# A minibinder at the helical face of UPF0102 protein BN491_01312

One leucine, near the end of a target helix, offers a binder both a nonpolar side chain to cover and a backbone to hydrogen-bond with. It belongs to UPF0102 protein BN491_01312 from Eubacteriales. All structures and outcomes here are computed predictions, and none comes from an experiment.

Target sequence: MERLNIENGSKQQRIGARGERLARLYLRLHGYRILQRNYRVAHKEIDIIAKKGSTVAFVEVKTALDSKELPPMLRVGSAKRANMAYAAKYFAANYRQKAVYYRFDIIEVILSEHKIRHIENAFTI

Starting binder: MSFVFTSSFSIREIERRLRRIGEVRARRRKDYQSISVRFGDRRYRVELRETDDGEVEMRVYPKNDSEESWLDMERFLEELVA

Structure prediction before any mutation:
């Protein structure tokens, strides 16, 4: 039973991990450099931190097997936004680069359709 | 069938990167550039078209519905962006 539970969790983890890997490939194809993956501060997490030119993007990755599993309207709840903002402020304070703009993005990955959608400036704090 | 991606790299930059991966054969068509490259024991054909927003659409062949085909494509893309 424990081994079976581990395998089920591993399957869900593999789906999420694949979505994040595809999101990073997408970002690199679009000229971003990946600064951090799975960045955590005080139990707050940002999936990807990436930079292109003067812009640093804090990216939430949403992965689904099928388009029916994602809501038609992409949303990040207020609690998730607050958690990301906390981690982002910590990152920015330690990054200490001048003339850098910060934004929050969403990347939506639909595995069965091999589709990736990047929503720049998905929300503001 | 093909895998379809977009990129902010120019067609020339994509070709340069493909030549770094392996020996290429490039062929200009009326509406797109076709570049064949060998990666590992597999040959990929990459069709490149400029989009209206100034990016490049990449269609990469071959694709089948197997997980292995998709994983092989991800390895290929890793080399392209390296």

In this 82-residue binder, Thr6 and Ser7 on the first strand and Ser8 just beyond it form hydrogen bonds around target Leu29 and His30. The second helix supplies Glu67, Trp70, Glu74, Leu77, Glu78 and Val81. Each step mutates the parent, the best design so far. Residues are the binder's unless marked as the target's.

## The second helix and its neighbours

Step 1. Would Glu67→Gln + Leu77→Trp be a gain or a loss for binding?

Result: A large predicted loss, so the parent stays. Gln67 gives up a salt bridge to target Arg18, while Trp77 rests on target Leu25 as leucine did. Met1, Phe3 and Phe5 gain contacts, which may mean the bulky ring shifts the binder, but neither mutation is tested alone.

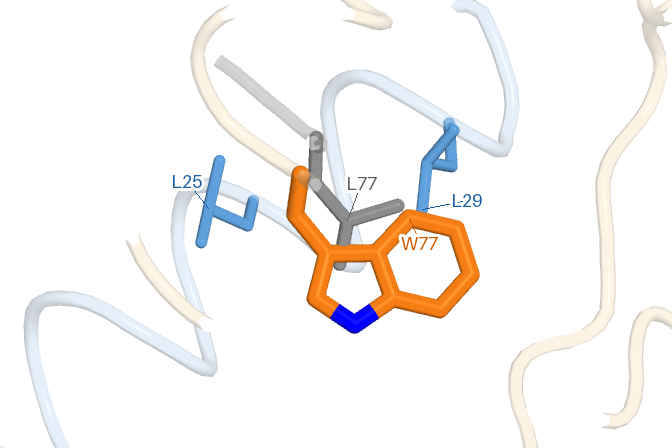
Leu77→Trp beside target Leu25 and Leu29, with the old side chain gray, the new one orange and target residues blue. Only one of the repeated predictions is pictured each time, with dashes for its possible hydrogen bonds; only those that persist from model to model count as bonds in the text.

Step 2. Does Glu67→Asp + Leu80→Ser + Ala82→Tyr hold the target more firmly than the parent does?

Result: No, far less firmly, by prediction. In the parent, Glu67 pairs with target Arg18, while Leu80 and Ala82 graze target Leu29 and Arg28, respectively. The variant cannot be placed reliably, so its contacts offer no explanation. It is discarded.

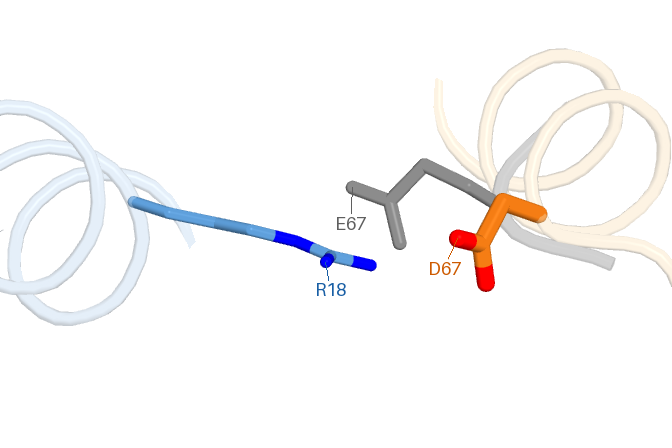
Glu67→Asp near target Arg18, with the variant laid onto the parent's pose.

Step 3. How would Ser7→Asp + Glu55→Asp + Glu67→Phe change the interaction?

Result: It is predicted to weaken it greatly, and the parent stands. Ser7 had hydrogen-bonded to the backbone of target Leu29, Glu55 had brushed target His30, and Glu67 had paired with target Arg18. No dependable bound arrangement emerges. A charged aspartate may sit poorly against the target's backbone, though that is only an inference.

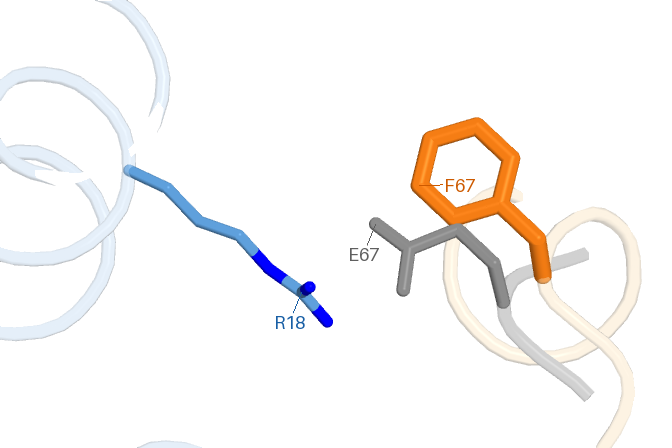
Glu67→Phe near target Arg18, overlaid on the parent's pose.

Step 4. Does Leu77→Thr + Leu80→Tyr make the binder stickier?

Result: No, it is modelled as much less sticky and is dropped. The two leucines had faced target Leu25 and, more loosely, Leu29. The variant's position is uncertain, but a small polar threonine and a large tyrosine plausibly match this nonpolar patch less well.

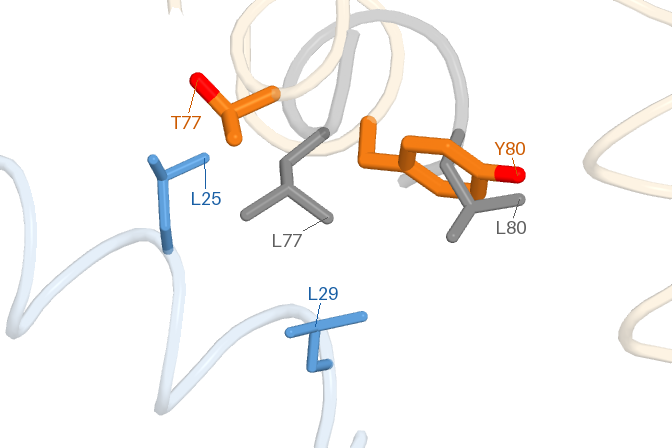
Leu77→Thr + Leu80→Tyr near target Leu25 and Leu29, overlaid on the parent's pose.

Step 5. After Trp70→Phe + Glu74→Pro, how well does the binder bind?

Result: Far less well, the prediction says, so neither is kept. Trp70 had lain against target Arg18 and His114. Glu74 had formed salt bridges with target Arg18 and Arg21 while touching target Leu22 and Leu25. The new contacts cannot be read with confidence, but proline removes the charge and probably distorts the helix.

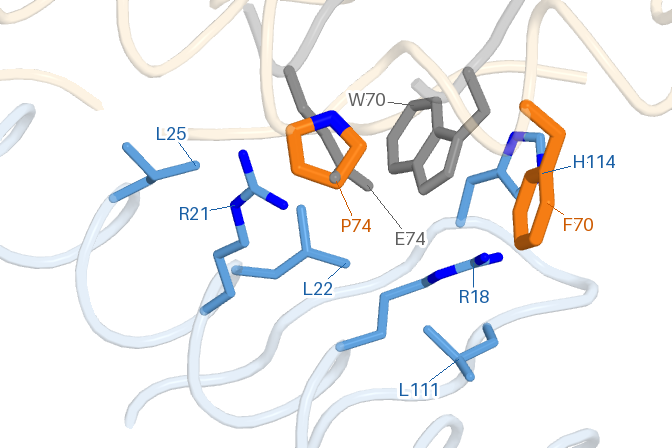
Trp70→Phe + Glu74→Pro with target Arg18, Arg21, Leu22, Leu25, Leu111 and His114.

## The first strand and the helix beside it

Step 6. Does Phe5→His + Glu55→Pro + Lys63→Ser hurt binding?

Result: Yes, predicted binding suffers, and the parent stays. His5 meets target Tyr26 and His30, where Phe5 only skimmed target Leu29. However, loop residue 63 loses its hydrogen bond to target His114, Pro55 in the fifth strand leaves target His30, and Ser8 loses its bond to that histidine's backbone. These losses may outweigh the new packing, which also involves Met1, Phe3 and Met58.

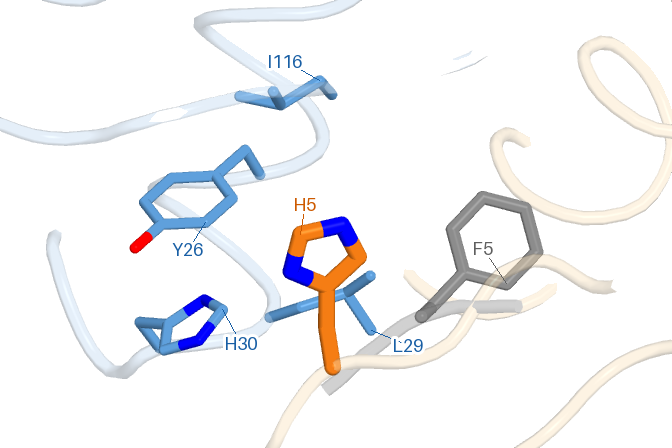
Phe5→His with target Tyr26, Leu29, His30 and Ile116.

Step 7. Would Thr6→Asn + Glu55→Gln + Glu78→Asp be a gain or a loss?

Result: A large computed loss, and nothing carries forward. Asn6 keeps the backbone hydrogen bond to target His30 but loses threonine's second one, and Gln55 remains marginal. Asp78 trades packing on target Leu25 for a salt bridge to target Arg28. An added ion pair does not guarantee a better design.

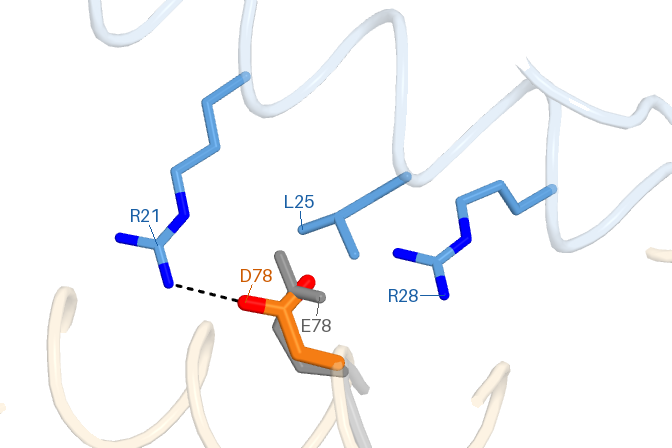
Glu78→Asp with target Arg21, Leu25 and Arg28.

Step 8. Is the target held more firmly with Glu78→Gln + Val81→Phe?

Result: No, it is expected to be held far less firmly, and the parent remains. Glu78 had covered target Leu25, and Val81 had fitted against target Arg28 and Leu29. Phenylalanine may be too large for that spot, although no trustworthy placement of the variant is available to check this.

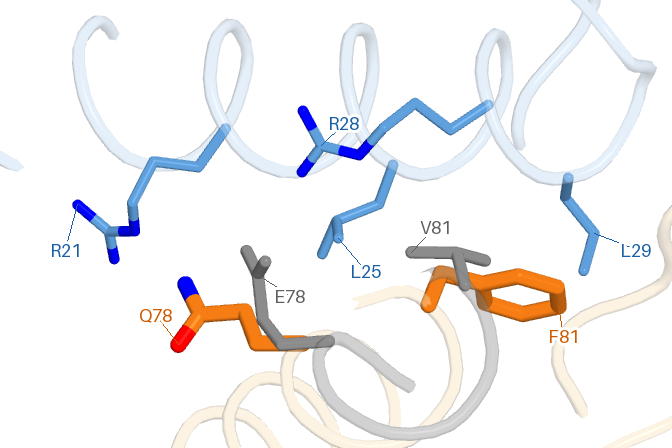
Glu78→Gln + Val81→Phe with target Arg21, Leu25, Arg28 and Leu29.

Step 9. How would Ser7→Pro + Glu74→Ile + Glu78→Tyr change the interaction?

Result: It would sharply weaken the modelled interaction, so the variant is rejected. Pro7 loses the hydrogen bond to target Leu29, and Ser8 loses its bond to target His30. Ile74 still touches target Leu22 but forfeits both salt bridges. Tyr78 stays on target Leu25 and bonds to the backbone of target Arg21, apparently too little compensation.

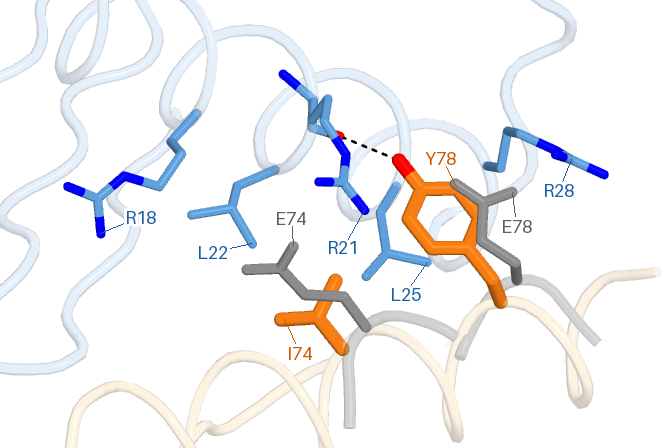
Glu74→Ile + Glu78→Tyr with target Arg18, Arg21, Leu22, Leu25 and Arg28.

Step 10. Does Phe5→Ile + Glu67→Asp + Val81→Ala make the binder stickier?

Result: Yes, it is predicted to be stickier, and it becomes the parent. Ile5 nestles against target Leu25, Tyr26 and Leu29, a patch Phe5 hardly reached. Ala81 keeps contact with target Leu29, Phe3 reaches target His114, and Glu55 hydrogen-bonds to target His30, while Glu78 leaves target Leu25.

Isoleucine suits both strands and nonpolar surfaces, so it may contribute, though the credit cannot be divided. Asp67 has no lasting contact, which suggests that its predecessor's salt bridge to target Arg18 is dispensable.

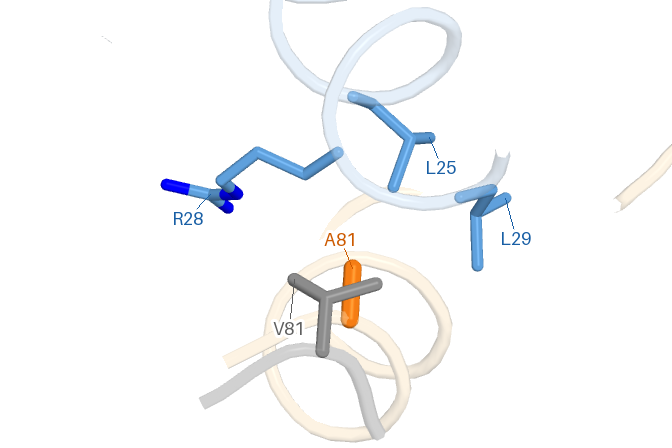
Val81→Ala with target Leu25, Arg28 and Leu29.

## The amino terminus and the leucine patch

Step 11. After Met1→Gly + Leu18→Ala, how well does the binder bind?

Result: Better than before, by prediction, and this is the new parent. Met1 had just grazed target His114, and Gly1 makes no lasting contact. Neither does position 18 in the first helix, before or after. Phe9 now settles against target Gly31, but the contacts do not clearly explain the gain.

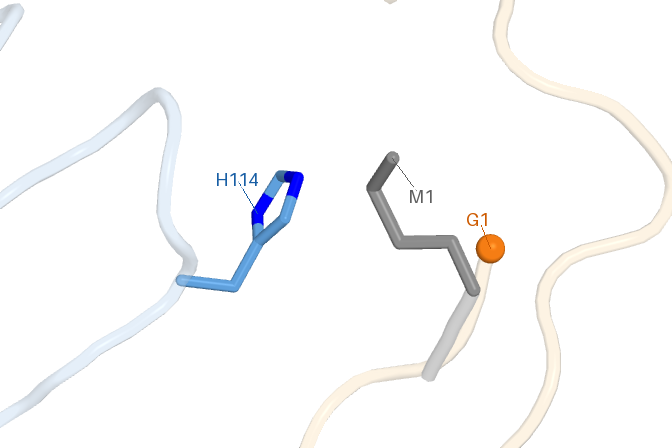
Met1→Gly near target His114.

Step 12. Does Phe3→Met + Ile5→Phe + Glu55→Tyr hurt binding?

Result: Yes, computed binding suffers badly, and the parent is retained. Met3 keeps target His114 and adds target Leu22. Phe5 keeps isoleucine's partners and adds target Ile116, and Tyr55 leans more fully on target His30. The contacts do not explain the loss, and they show that touching more of the target need not help.

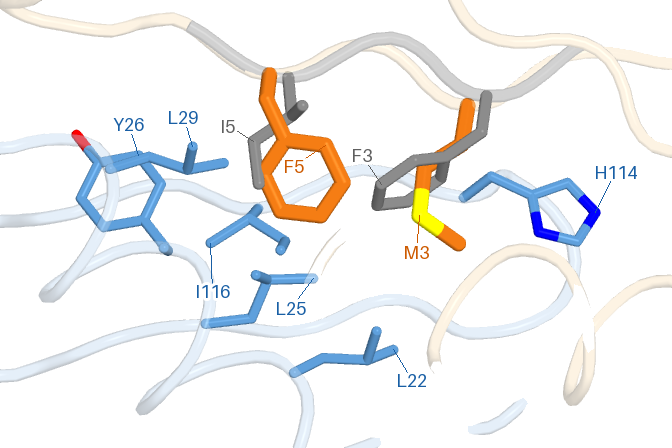
Phe3→Met + Ile5→Phe with target Leu22, Leu25, Tyr26, Leu29, His114 and Ile116.

Step 13. Would Ile5→Leu + Glu74→Lys + Glu78→Arg be a gain or a loss?

Result: A large predicted loss, so the parent holds. In this parent, Glu74 pairs with target Arg18 and Glu78 with target Arg21. Both bridges vanish, Lys74 puts a positive charge beside target Arg18, and Leu71 loses contact with it. Repulsion is a likely cause, although Leu5 also exchanges target Tyr26 for target Ile116.

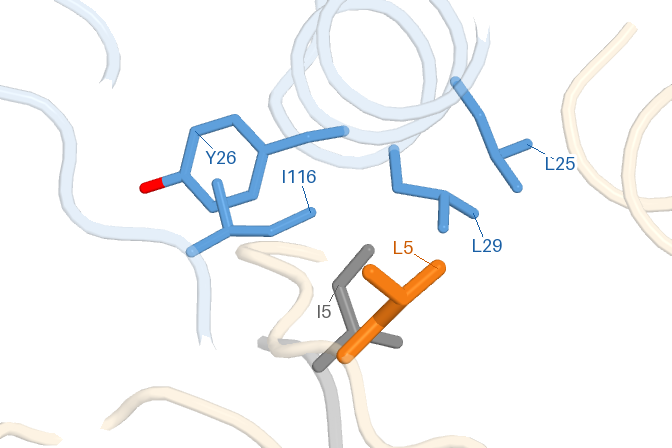
Ile5→Leu with target Leu25, Tyr26, Leu29 and Ile116.

## Around the target's histidines

Step 14. Does Gly22→Ala + Glu55→Asp leave the target bound more firmly?

Result: No, less firmly in the model, and it is set aside. Loop position 22 has no regular partner either way, and Asp55 brushes target His30 as Glu55 does in this parent. Phe9 slips off target Gly31 and Met58 off target Leu29, suggesting an indirect effect through the binder's shape.

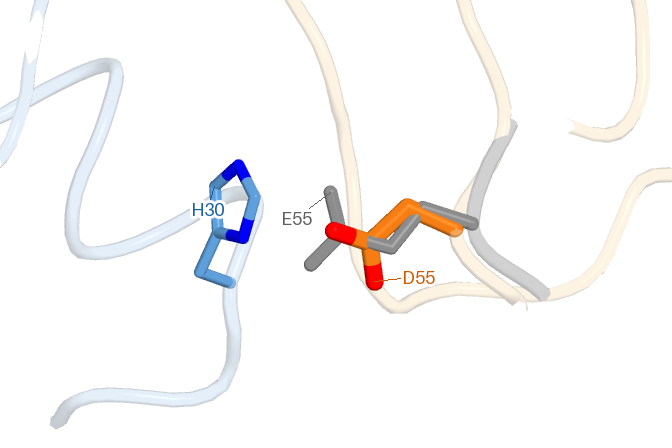
Glu55→Asp beside target His30.

Step 15. How would Glu55→Asp + Trp70→Phe change the interaction?

Result: It likely wouldn't change the predicted interaction, and the parent stays. Phe70 lies against target His114 just as tryptophan did, Asp55 still skims target His30, and Phe3 adds target Leu22. Since Asp55 is tolerated here, Gly22→Ala becomes the likelier cause of the previous loss.

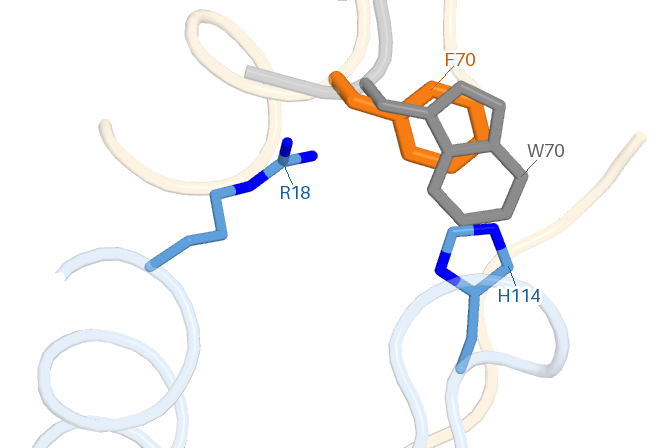
Trp70→Phe with target Arg18 and His114.

Step 16. Does Ser2→Ala + Arg27→Glu make the binder stickier?

Result: No, it is computed to be about equally sticky and is not adopted. Ala2 gives up only a faint touch on target His114. Position 27, in the second strand, engages the target with neither side chain, which probably explains why reversing its charge matters so little.

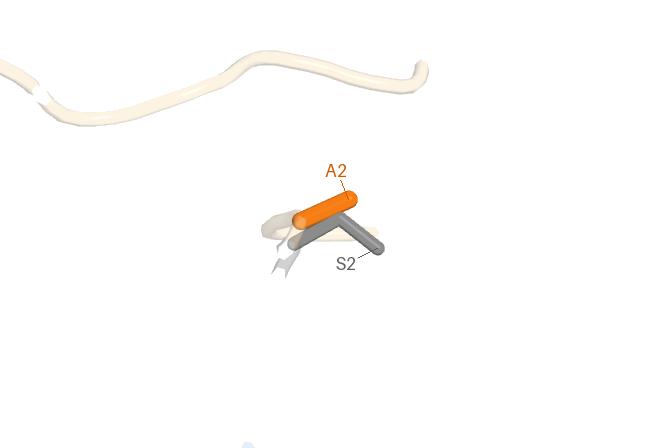
Ser2→Ala, with no target residue near enough to draw.

Step 17. After Ser66→Thr + Trp70→Phe, how well does the binder bind?

Result: About as well as before, by prediction, leaving the parent in place. Loop position 66 has no persistent contact in either form, and Phe70 preserves the packing on target His114. The smaller aromatic ring seems sufficient, which points toward proline as the trouble in step 5.

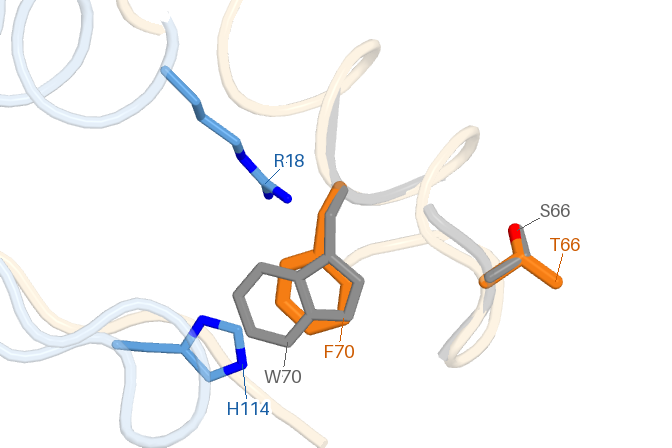
Ser66→Thr + Trp70→Phe with target Arg18 and His114.

Step 18. Does Ser2→Ala + Ser34→Glu + Trp70→Phe hurt binding?

Result: No, it is predicted to be essentially neutral, and the parent is kept. Ala2 grazes target His114 as serine did, Phe70 again stands in for tryptophan there, and Phe3 picks up target Leu22. Position 34, in the third strand, stays out of the interface.

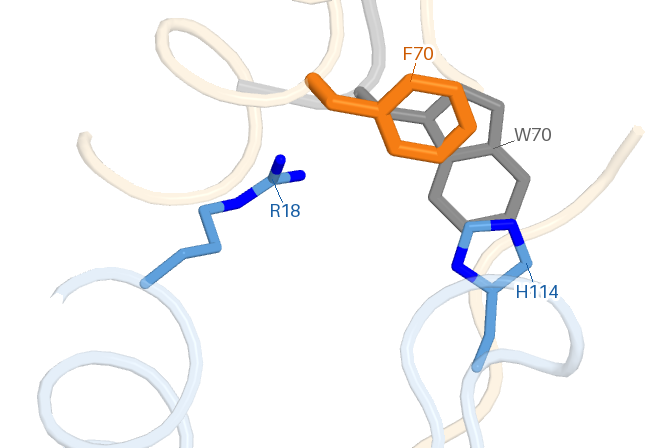
Trp70→Phe beside target Arg18 and His114.

## The whole interface

The best design comes from step 11 and is predicted to bind far better than the start. It carries Met1→Gly + Phe5→Ile + Leu18→Ala + Glu67→Asp + Val81→Ala.

Final binder: GSFVITSSFSIREIERRARRIGEVRARRRKDYQSISVRFGDRRYRVELRETDDGEVEMRVYPKNDSDESWLDMERFLEELAA

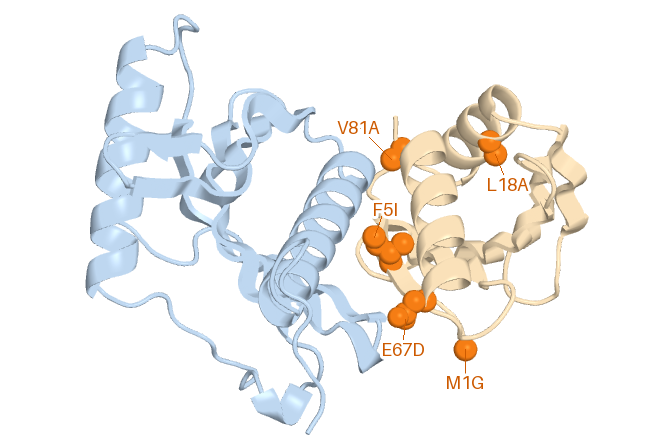
The final complex, with the target pale blue, the binder pale orange and side chains that differ from the start as orange spheres.

The predictions favor aliphatic side chains over target Leu25, Tyr26 and Leu29: Ile5 from the first strand, Leu77 and Ala81 from the helix, and Met58 alongside. Where the target helix ends, they favor small polar Thr6, Ser7 and Ser8 for hydrogen bonds to target Leu29 and His30, with Phe9 covering target Leu29 and Gly31.

They also favor glutamates at 74 and 78, opposite target Arg18 and Arg21, with Leu71 resting on the former. The salt bridge from position 67 appears optional. Target His114 is met by Phe3 and an aromatic residue at 70, where tryptophan and phenylalanine fare alike.

The changes to avoid are inferred from combined mutations. The predictions disfavor designs with positive charges at 74 and 78, prolines in the contacting strands or helix, aromatic rings at 5, 77 or 81, or replacements that cost the hydrogen bonds of positions 6 to 8.